# A nanobody against a HigA family antidote protein

The target was a bacterial addiction module antidote protein of the HigA family.

Target sequence: MKKLTPIHPGNILLEEFLVPLSINMRQLALAIHVPSGRISQIINGKRDITVNTAYRLGKYFRTGPEFWLNLQQQYNLRINFEDWNQIKSTVPFCDHLAA

Starting nanobody, numbered sequentially along the chain: QVQLQESGGGLVQAGGSLRLSCAASGGTYRIENAGWFRQAPGKEREFVAASLRFLGRTYYADSVRGRFTISRDNAKNTVYLEMNSLKPEDTAVYYCAATARSSSGNRNSGREKFWGQGTQVTVSS

The two are predicted to dock like this:
Amino acid sequence: MKKLTPIHPGNILLEEFLVPLSINMRQLALAIHVPSGRISQIINGKRDITVNTAYRLGKYFRTGPEFWLNLQQQYNLRINFEDWNQIKSTVPFCDHLAA
Amino acid sequence: QVQLQESGGGLVQAGGSLRLSCAASGGTYRIENAGWFRQAPGKEREFVAASLRFLGRTYYADSVRGRFTISRDNAKNTVYLEMNSLKPEDTAVYYCAATARSSSGNRNSGREKFWGQGTQVTVSS
């Protein structure tokens, strides 16, 4: 974790789906009815997978949209780990459960 | 280096069946995604079927769905394509393809795609 770059969901799309299936970015963009620039930005890690795109990818690859959204969420958590360290020091535990 | 060797091709009557095998060798590479592609004379290579590691899912071209089944045996490092209800339009050279990560590979590193040499399938009417 500390020495690894988080894996953007676009990398999973490219390496685990497009490459093995021999689908290029233009073919994907046409198939799911989005601009090819969107696919390129996602694959290059410059654009998030939104809910709309997750539905399109989830239908096309039969993964469901949650697969893509979960990958995006895990990426977002990992790239914002510095924020978590600061939040841990400033946001207290809920004490309503103290008896 | 991964080497892929197809076998099981041949001549078969329309309506018949064939089972292709693709054995992977060449050391300690972990085969992750595997698939079958085919190329008829004068045509571009086209996708047939794939077994993708990430979700354990199989995918099929519409032209073969319901007739072909991809499977794999990880212990033998082998991928299979069972082809049933064969049609003359299935005539092609069938290529096995796989992606692999070297045993020392970083999980962020890209995966190489490897191709077999091909096996001829001819379906007579």
């Amino acid at each position: 974790m500390k020495k690894l770059t988080p894996i953007h969901p676009g990398n999973i799309l490219l390496e685990e789906f497009l490459v093995p299936l021999s689908i290029n970015m233009r073919q994907l963009a046409l198939a799911i009815h989005v601009p090819s620039g969107r696919i390129s930005q996602i694959i290059n890690g410059k654009r998030d997978i939104t809910v709309n795109t997750a539905y399109r990818l989830g239908k096309y690859f039969r993964t469901g949209p949650e697969f893509w959204l979960n990958l995006q969420q895990q990426y977002n958590l990992r790239i914002n780990f510095e924020d978590w360290n600061q939040i841990k020091s400033t946001v207290p535990f809920c004490d309503h459960l103290a008896a | 280096q991964v080497q892929l060797q197809e076998s099981g091709g041949g001549l078969v009557q329309a309506g018949g069946s064939l089972r292709l095998s693709c054995a992977a060798s060449g050391g300690t590479y972990r085969i992750e995604n595997a698939g079958w592609f085919r190329q008829a004379p004068g045509k571009e290579r086209e996708f047939v079927a794939a077994s993708l590691r990430f979700l354990g899912r199989t995918y099929y071209a519409d032209s073969v769905r319901g007739r072909f089944t991809i499977s794999r045996d990880n212990a033998k490092n082998t991928v299979y394509l069972e082809m049933n209800s064969l049609k003359p339009e299935d005539t092609a050279v069938y290529y096995c393809a796989a992606t692999a990560r070297s045993s020392s590979g970083n999980r962020n590193s890209g995966r190489e795609k490897f191709w077999g040499q091909g096996t001829q399938v001819t379906v007579s009417s």

All structures and outcomes here were computed rather than measured, so every statement about binding is a prediction from a modeled interface.

## CDR1, CDR2 and the target's acidic helix

Trial 1, E32R+R111M, scored above the starting design. In CDR1, E32 had placed a negative charge near the target's E16, whereas R32 packed against that glutamate and formed a salt bridge. In CDR3, M111 gave up R111's bridge to target E16 and lay against target E15. Binder R101 also bridged to target E15, and binder T99 met target P20. Relieving the repulsion plausibly helped, though neither replacement was tested alone. The pair became the baseline.

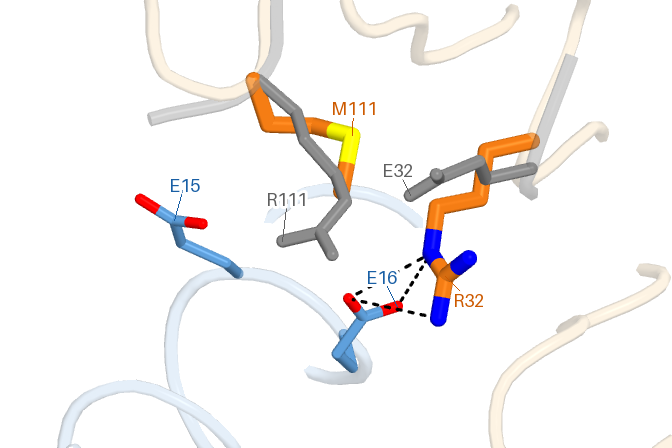
E32R and R111M beside target E15 and E16, with old side chains gray, new ones orange and target residues blue. Dashes in these pictures mark polar contacts in a single prediction; some don't hold up in repeat predictions, and the text doesn't count them.

Trial 2, N33K+Y59F, was computed to be strongly unfavorable. In the baseline, CDR1's N33 hydrogen-bonded to target E16 and rested on target P20, while CDR2's Y59 engaged target F61. The variant could not be docked with confidence. A long lysine may not fit beside the proline, even with acidic residues nearby.

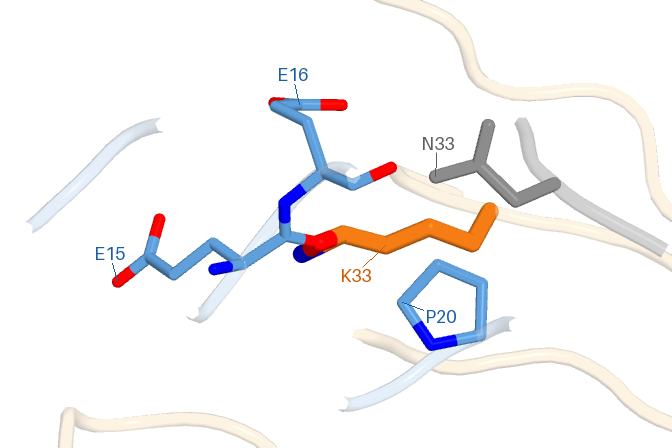
N33K with target E15, E16 and P20.

Trial 3, Y59F alone, scored about level with the baseline and was not kept. Removing the hydroxyl cost a hydrogen bond to the backbone of target F61, but the ring still packed there, and binder R107 reached target T5 and I7. That hydrogen bond seemed dispensable, pointing to N33K as the likelier problem in trial 2.

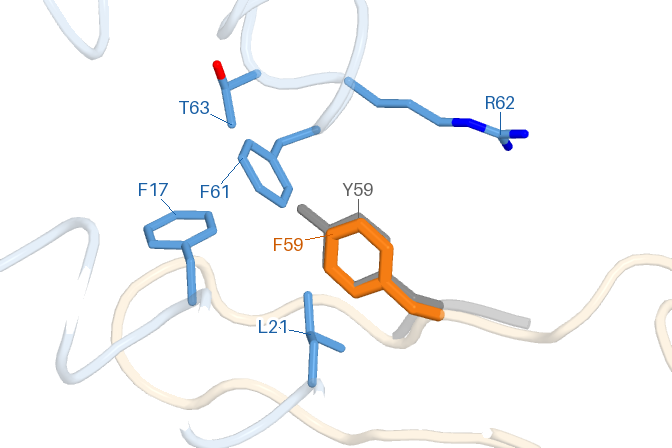
Y59F among target F17, L21, F61, R62 and T63.

Trial 4, N33S+F54Y, made little computed difference, and the baseline stayed. S33 kept the contact with target P20 without bonding to target E16. In CDR2, Y54 retained phenylalanine's packing on target I12, E16 and F67, and exchanged target L71 for F17. Both replacements appeared tolerable, perhaps because serine is small and tyrosine preserves the ring.

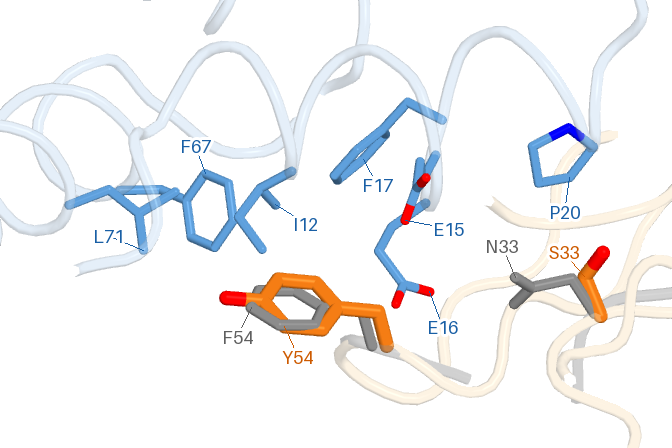
N33S and F54Y with target I12, E15, E16, F17, P20, F67 and L71.

Trial 5, N33V, scored far below the baseline. Valine held on to neither target E16 nor P20, and neighboring R32 lost its packing on target E16. Since serine had also lacked the hydrogen bond, its absence is an insufficient explanation. Valine's branched, nonpolar shape may have suited this spot poorly.

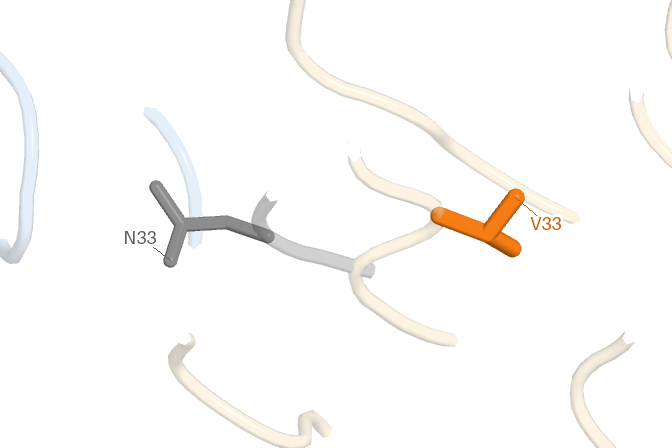
N33V, with the old binder superimposed on the new pose.

In trial 6, R32K+Y59I was computed to be roughly neutral and was not adopted. K32 lacked arginine's packing and salt bridge with target E16, and I59 lacked tyrosine's contacts with target F61. Neither settled against the target, so the contacts do not explain the even result.

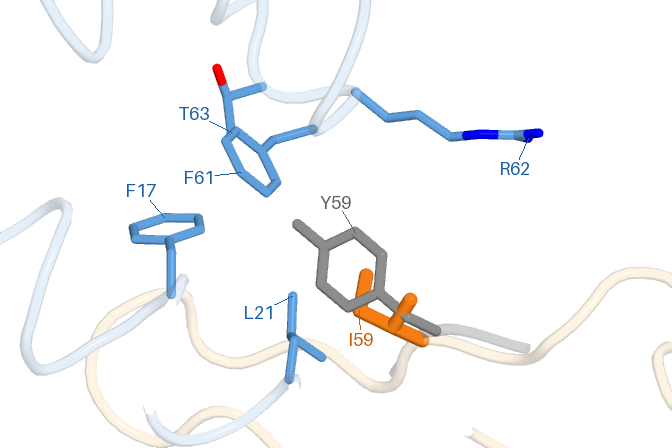
Y59I near target F17, L21, F61, R62 and T63.

T28H+R32Y+N108M, trial 7, fell far below the baseline. Binder positions 28 in CDR1 and 108 in CDR3 had no lasting target contact before or after. Y32 packed on target E16 but could not form a salt bridge, and binder R101's bridge to target E15 disappeared too. Tyrosine was a suspect, although this trial could not separate the replacements.

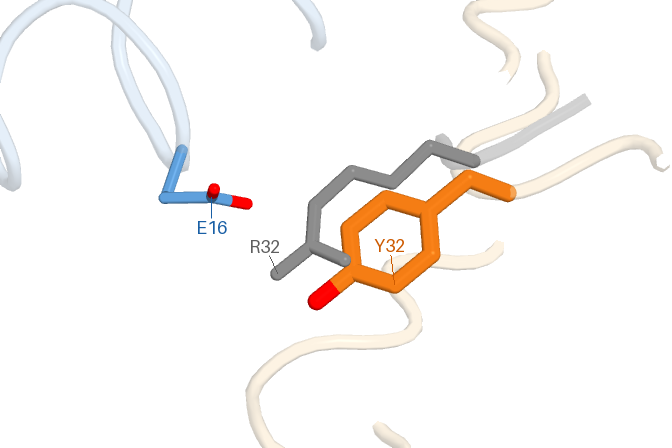
R32Y beside target E16.

## CDR3, CDR2 and the target surface around P20

Trial 8, Y59F+R101K+K113Y, was computed to be unfavorable. F59 only grazed target F61, and K101 dropped arginine's salt bridge to target E15. In CDR3, Y113 still packed on target V19 but lost lysine's hydrogen bonds to that residue's backbone and to target S22. With Y59F neutral alone, the lost polar contacts of CDR3 were the likelier cause.

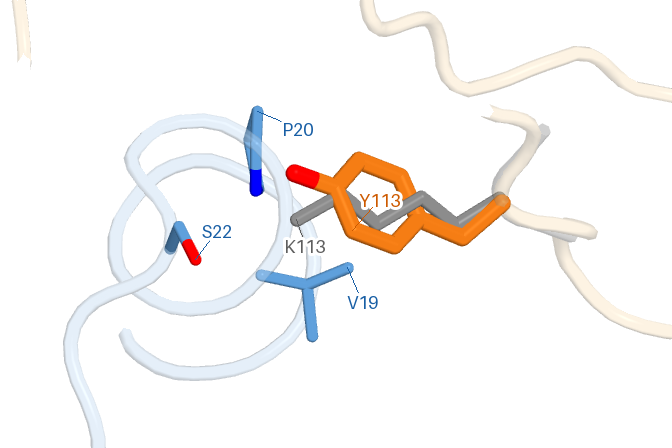
K113Y with target V19, P20 and S22.

Trial 9, L52D, scored far below the baseline. CDR2's L52 had nestled against target F17, P20 and L21, and the aspartate variant gave no reliable binding pose. Burying a carboxylate among nonpolar side chains strips away its water without supplying a partner, which probably explains the size of the loss.

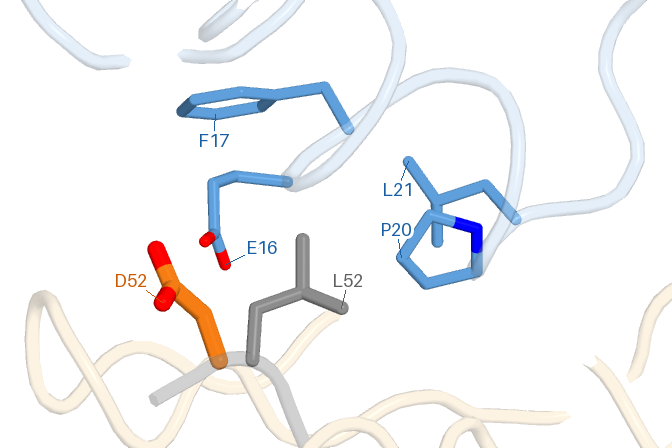
L52D overlaid on the earlier design's pose, with target E16, F17, P20 and L21.

For trial 10, T99W+M111H, the computed effect was again strongly unfavorable. These CDR3 positions had touched target P20 and E15 respectively, but the model could no longer place the binder confidently. Tryptophan may have been too bulky for the space threonine occupied, though a contribution from histidine cannot be excluded.

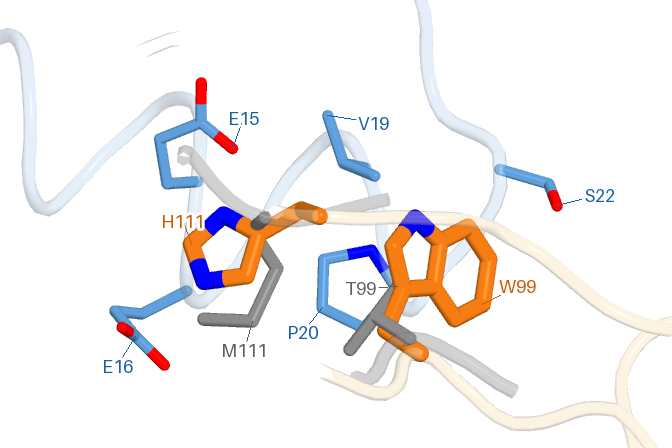
T99W and M111H with target E15, E16, V19, P20 and S22.

## The target's F17 and F67 patch and neighboring E16

Trial 11, N33S+R53F+L55F, scored above the baseline and replaced it. S33 again touched target P20 without the hydrogen bond to E16, and CDR2 position 53 made no stable contact as either arginine or phenylalanine. L55 had packed on target T63 and F67, whereas F55 met target F17 and F67. Binder Y59 also gained target L21, while binder R32 and K113 lost some packing. Better coverage of the nonpolar patch may have helped, but no single replacement can take the credit.

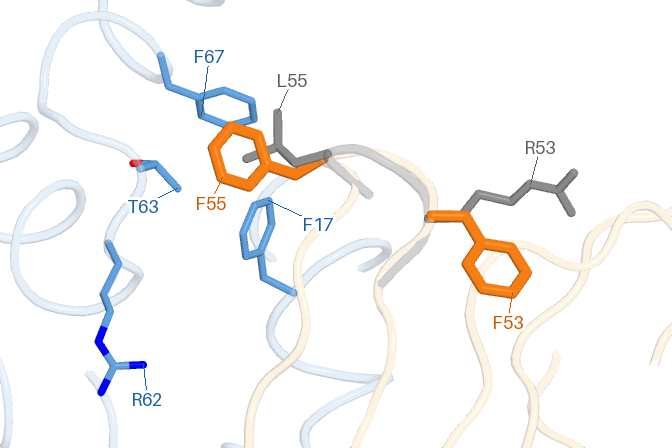
R53F and L55F with target F17, R62, T63 and F67.

F55V, in trial 12, was computed to be favorable and became the baseline in turn. Valine kept both aromatic partners, target F17 and F67. Around it, binder F54 picked up target L71, binder R57 packed on target R62, and binder R32 regained its packing on target E16. The smaller side chain may have let its neighbors settle closer while still covering the patch.

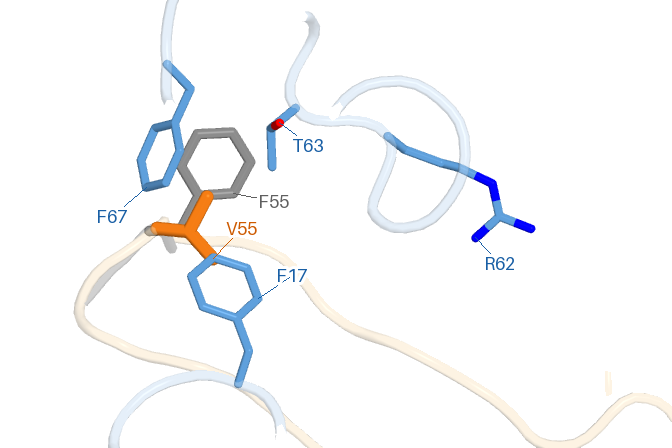
F55V among target F17, R62, T63 and F67.

Trial 13 tested R32Y alone and scored far below the baseline. Arginine's packing and salt bridge with target E16 gave way to a glancing touch, and binder F54 lost target L71. Lysine had been tolerated without a bridge in trial 6, so the cause may be tyrosine's rigid bulk or lack of positive charge rather than the missing bridge itself.

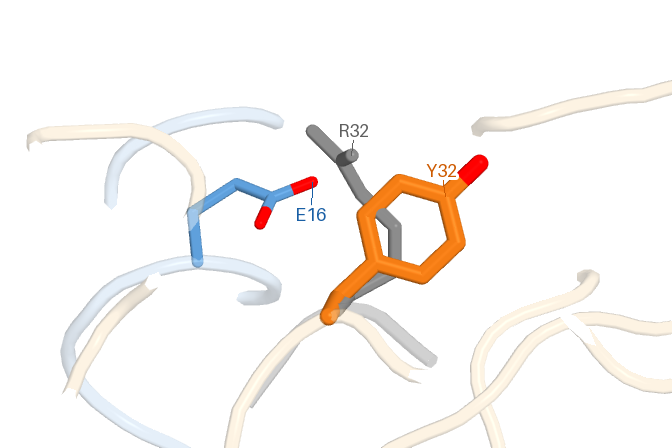
R32Y next to target E16.

Trial 14, F54P, was computed to be unfavorable. The phenylalanine had spanned target I12, E16, F67 and L71, while proline merely brushed E16. A new salt bridge from binder R101 to target E16 evidently did not compensate. Proline probably left this largely nonpolar pocket unfilled, and may also have constrained the loop.

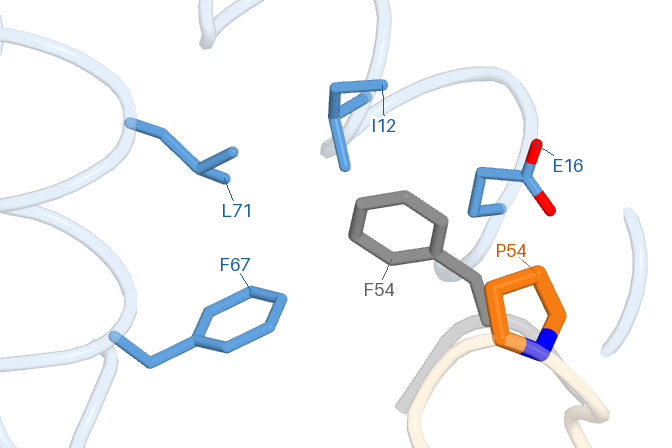
F54P with target I12, E16, F67 and L71.

In trial 15, F54L+V55G+M111T also scored below the baseline. L54 reached only target E16, and G55, with no side chain, left target F17 and F67. T111 hydrogen-bonded to target E15 where methionine had packed, and binder R57 shifted from target R62 to T63. The thinner hydrophobic packing of CDR2 is a reasonable explanation, although the replacements were not separated.

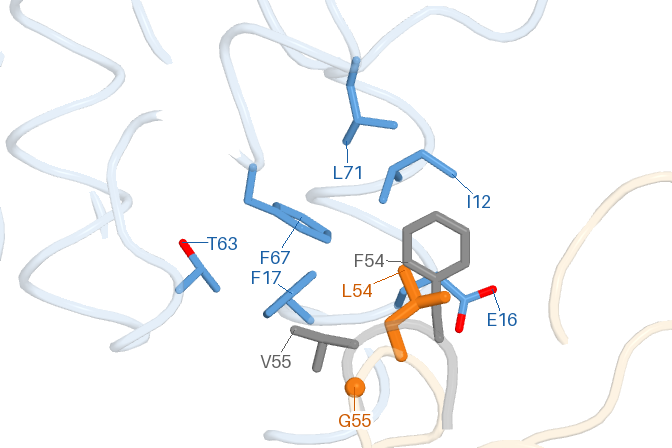
F54L and V55G with target I12, E16, F17, T63, F67 and L71.

Trial 16, R32Y+A100L, was computed to be strongly unfavorable. Y32 packed on target E16 and hydrogen-bonded to it in place of the salt bridge, while CDR3 position 100 stayed out of steady contact. Binder R107 gained a bridge to target E16, but binder R101 lost its bridge to E15. As in the earlier trials with Y32, tyrosine appeared a poor substitute for arginine, even with a hydrogen bond.

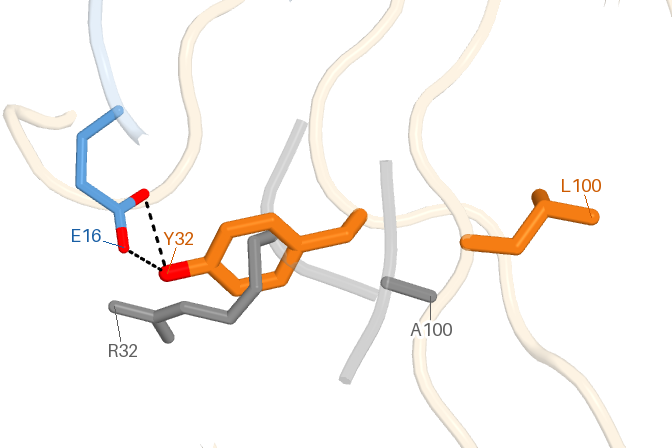
R32Y and A100L with target E16.

## The whole interface

The best design came from trial 12 and carried E32R+N33S+R53F+L55V+R111M relative to the start. It scored far above the starting nanobody, with a confidently predicted interface.

Final sequence: QVQLQESGGGLVQAGGSLRLSCAASGGTYRIRSAGWFRQAPGKEREFVAASLFFVGRTYYADSVRGRFTISRDNAKNTVYLEMNSLKPEDTAVYYCAATARSSSGNRNSGMEKFWGQGTQVTVSS

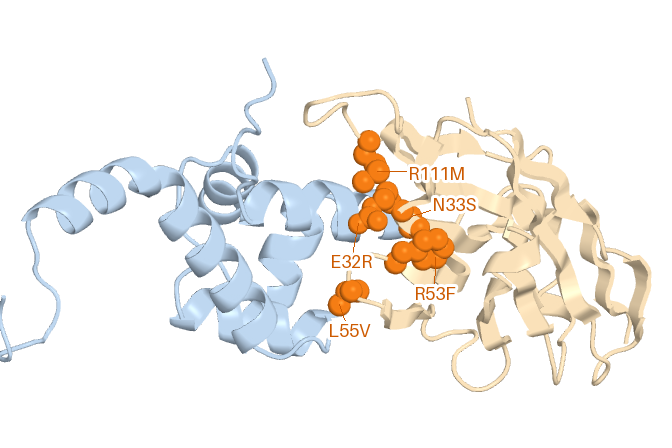
The final complex, with the target pale blue, the binder pale orange and side chains that differ from the start as orange spheres.

The predictions favor a hydrophobic core supplied by CDR2: leucine at binder position 52 against target F17, P20 and L21, an aromatic ring at 54 in the pocket around target I12 and F67, and a compact valine at 55 against target F17 and F67. Binder position 59, beside target F61, appears more forgiving.

At the target's acidic E15 and E16, they favor a positive residue at binder position 32, with arginine making the direct bridge. They also support keeping binder R101 near target E15 and binder K113 bonded to target V19 and S22, although those two were only changed together. Beside target P20, they favor small polar residues: serine or asparagine at binder position 33 and, less certainly, threonine at 99.

The predictions argue against aspartate at binder position 52, tyrosine at 32, valine or probably lysine at 33, and proline at 54. On the weaker evidence of combined replacements, they also discourage a bulky residue at 99 and shrinking 54 and 55 until they no longer reach the target's nonpolar patch.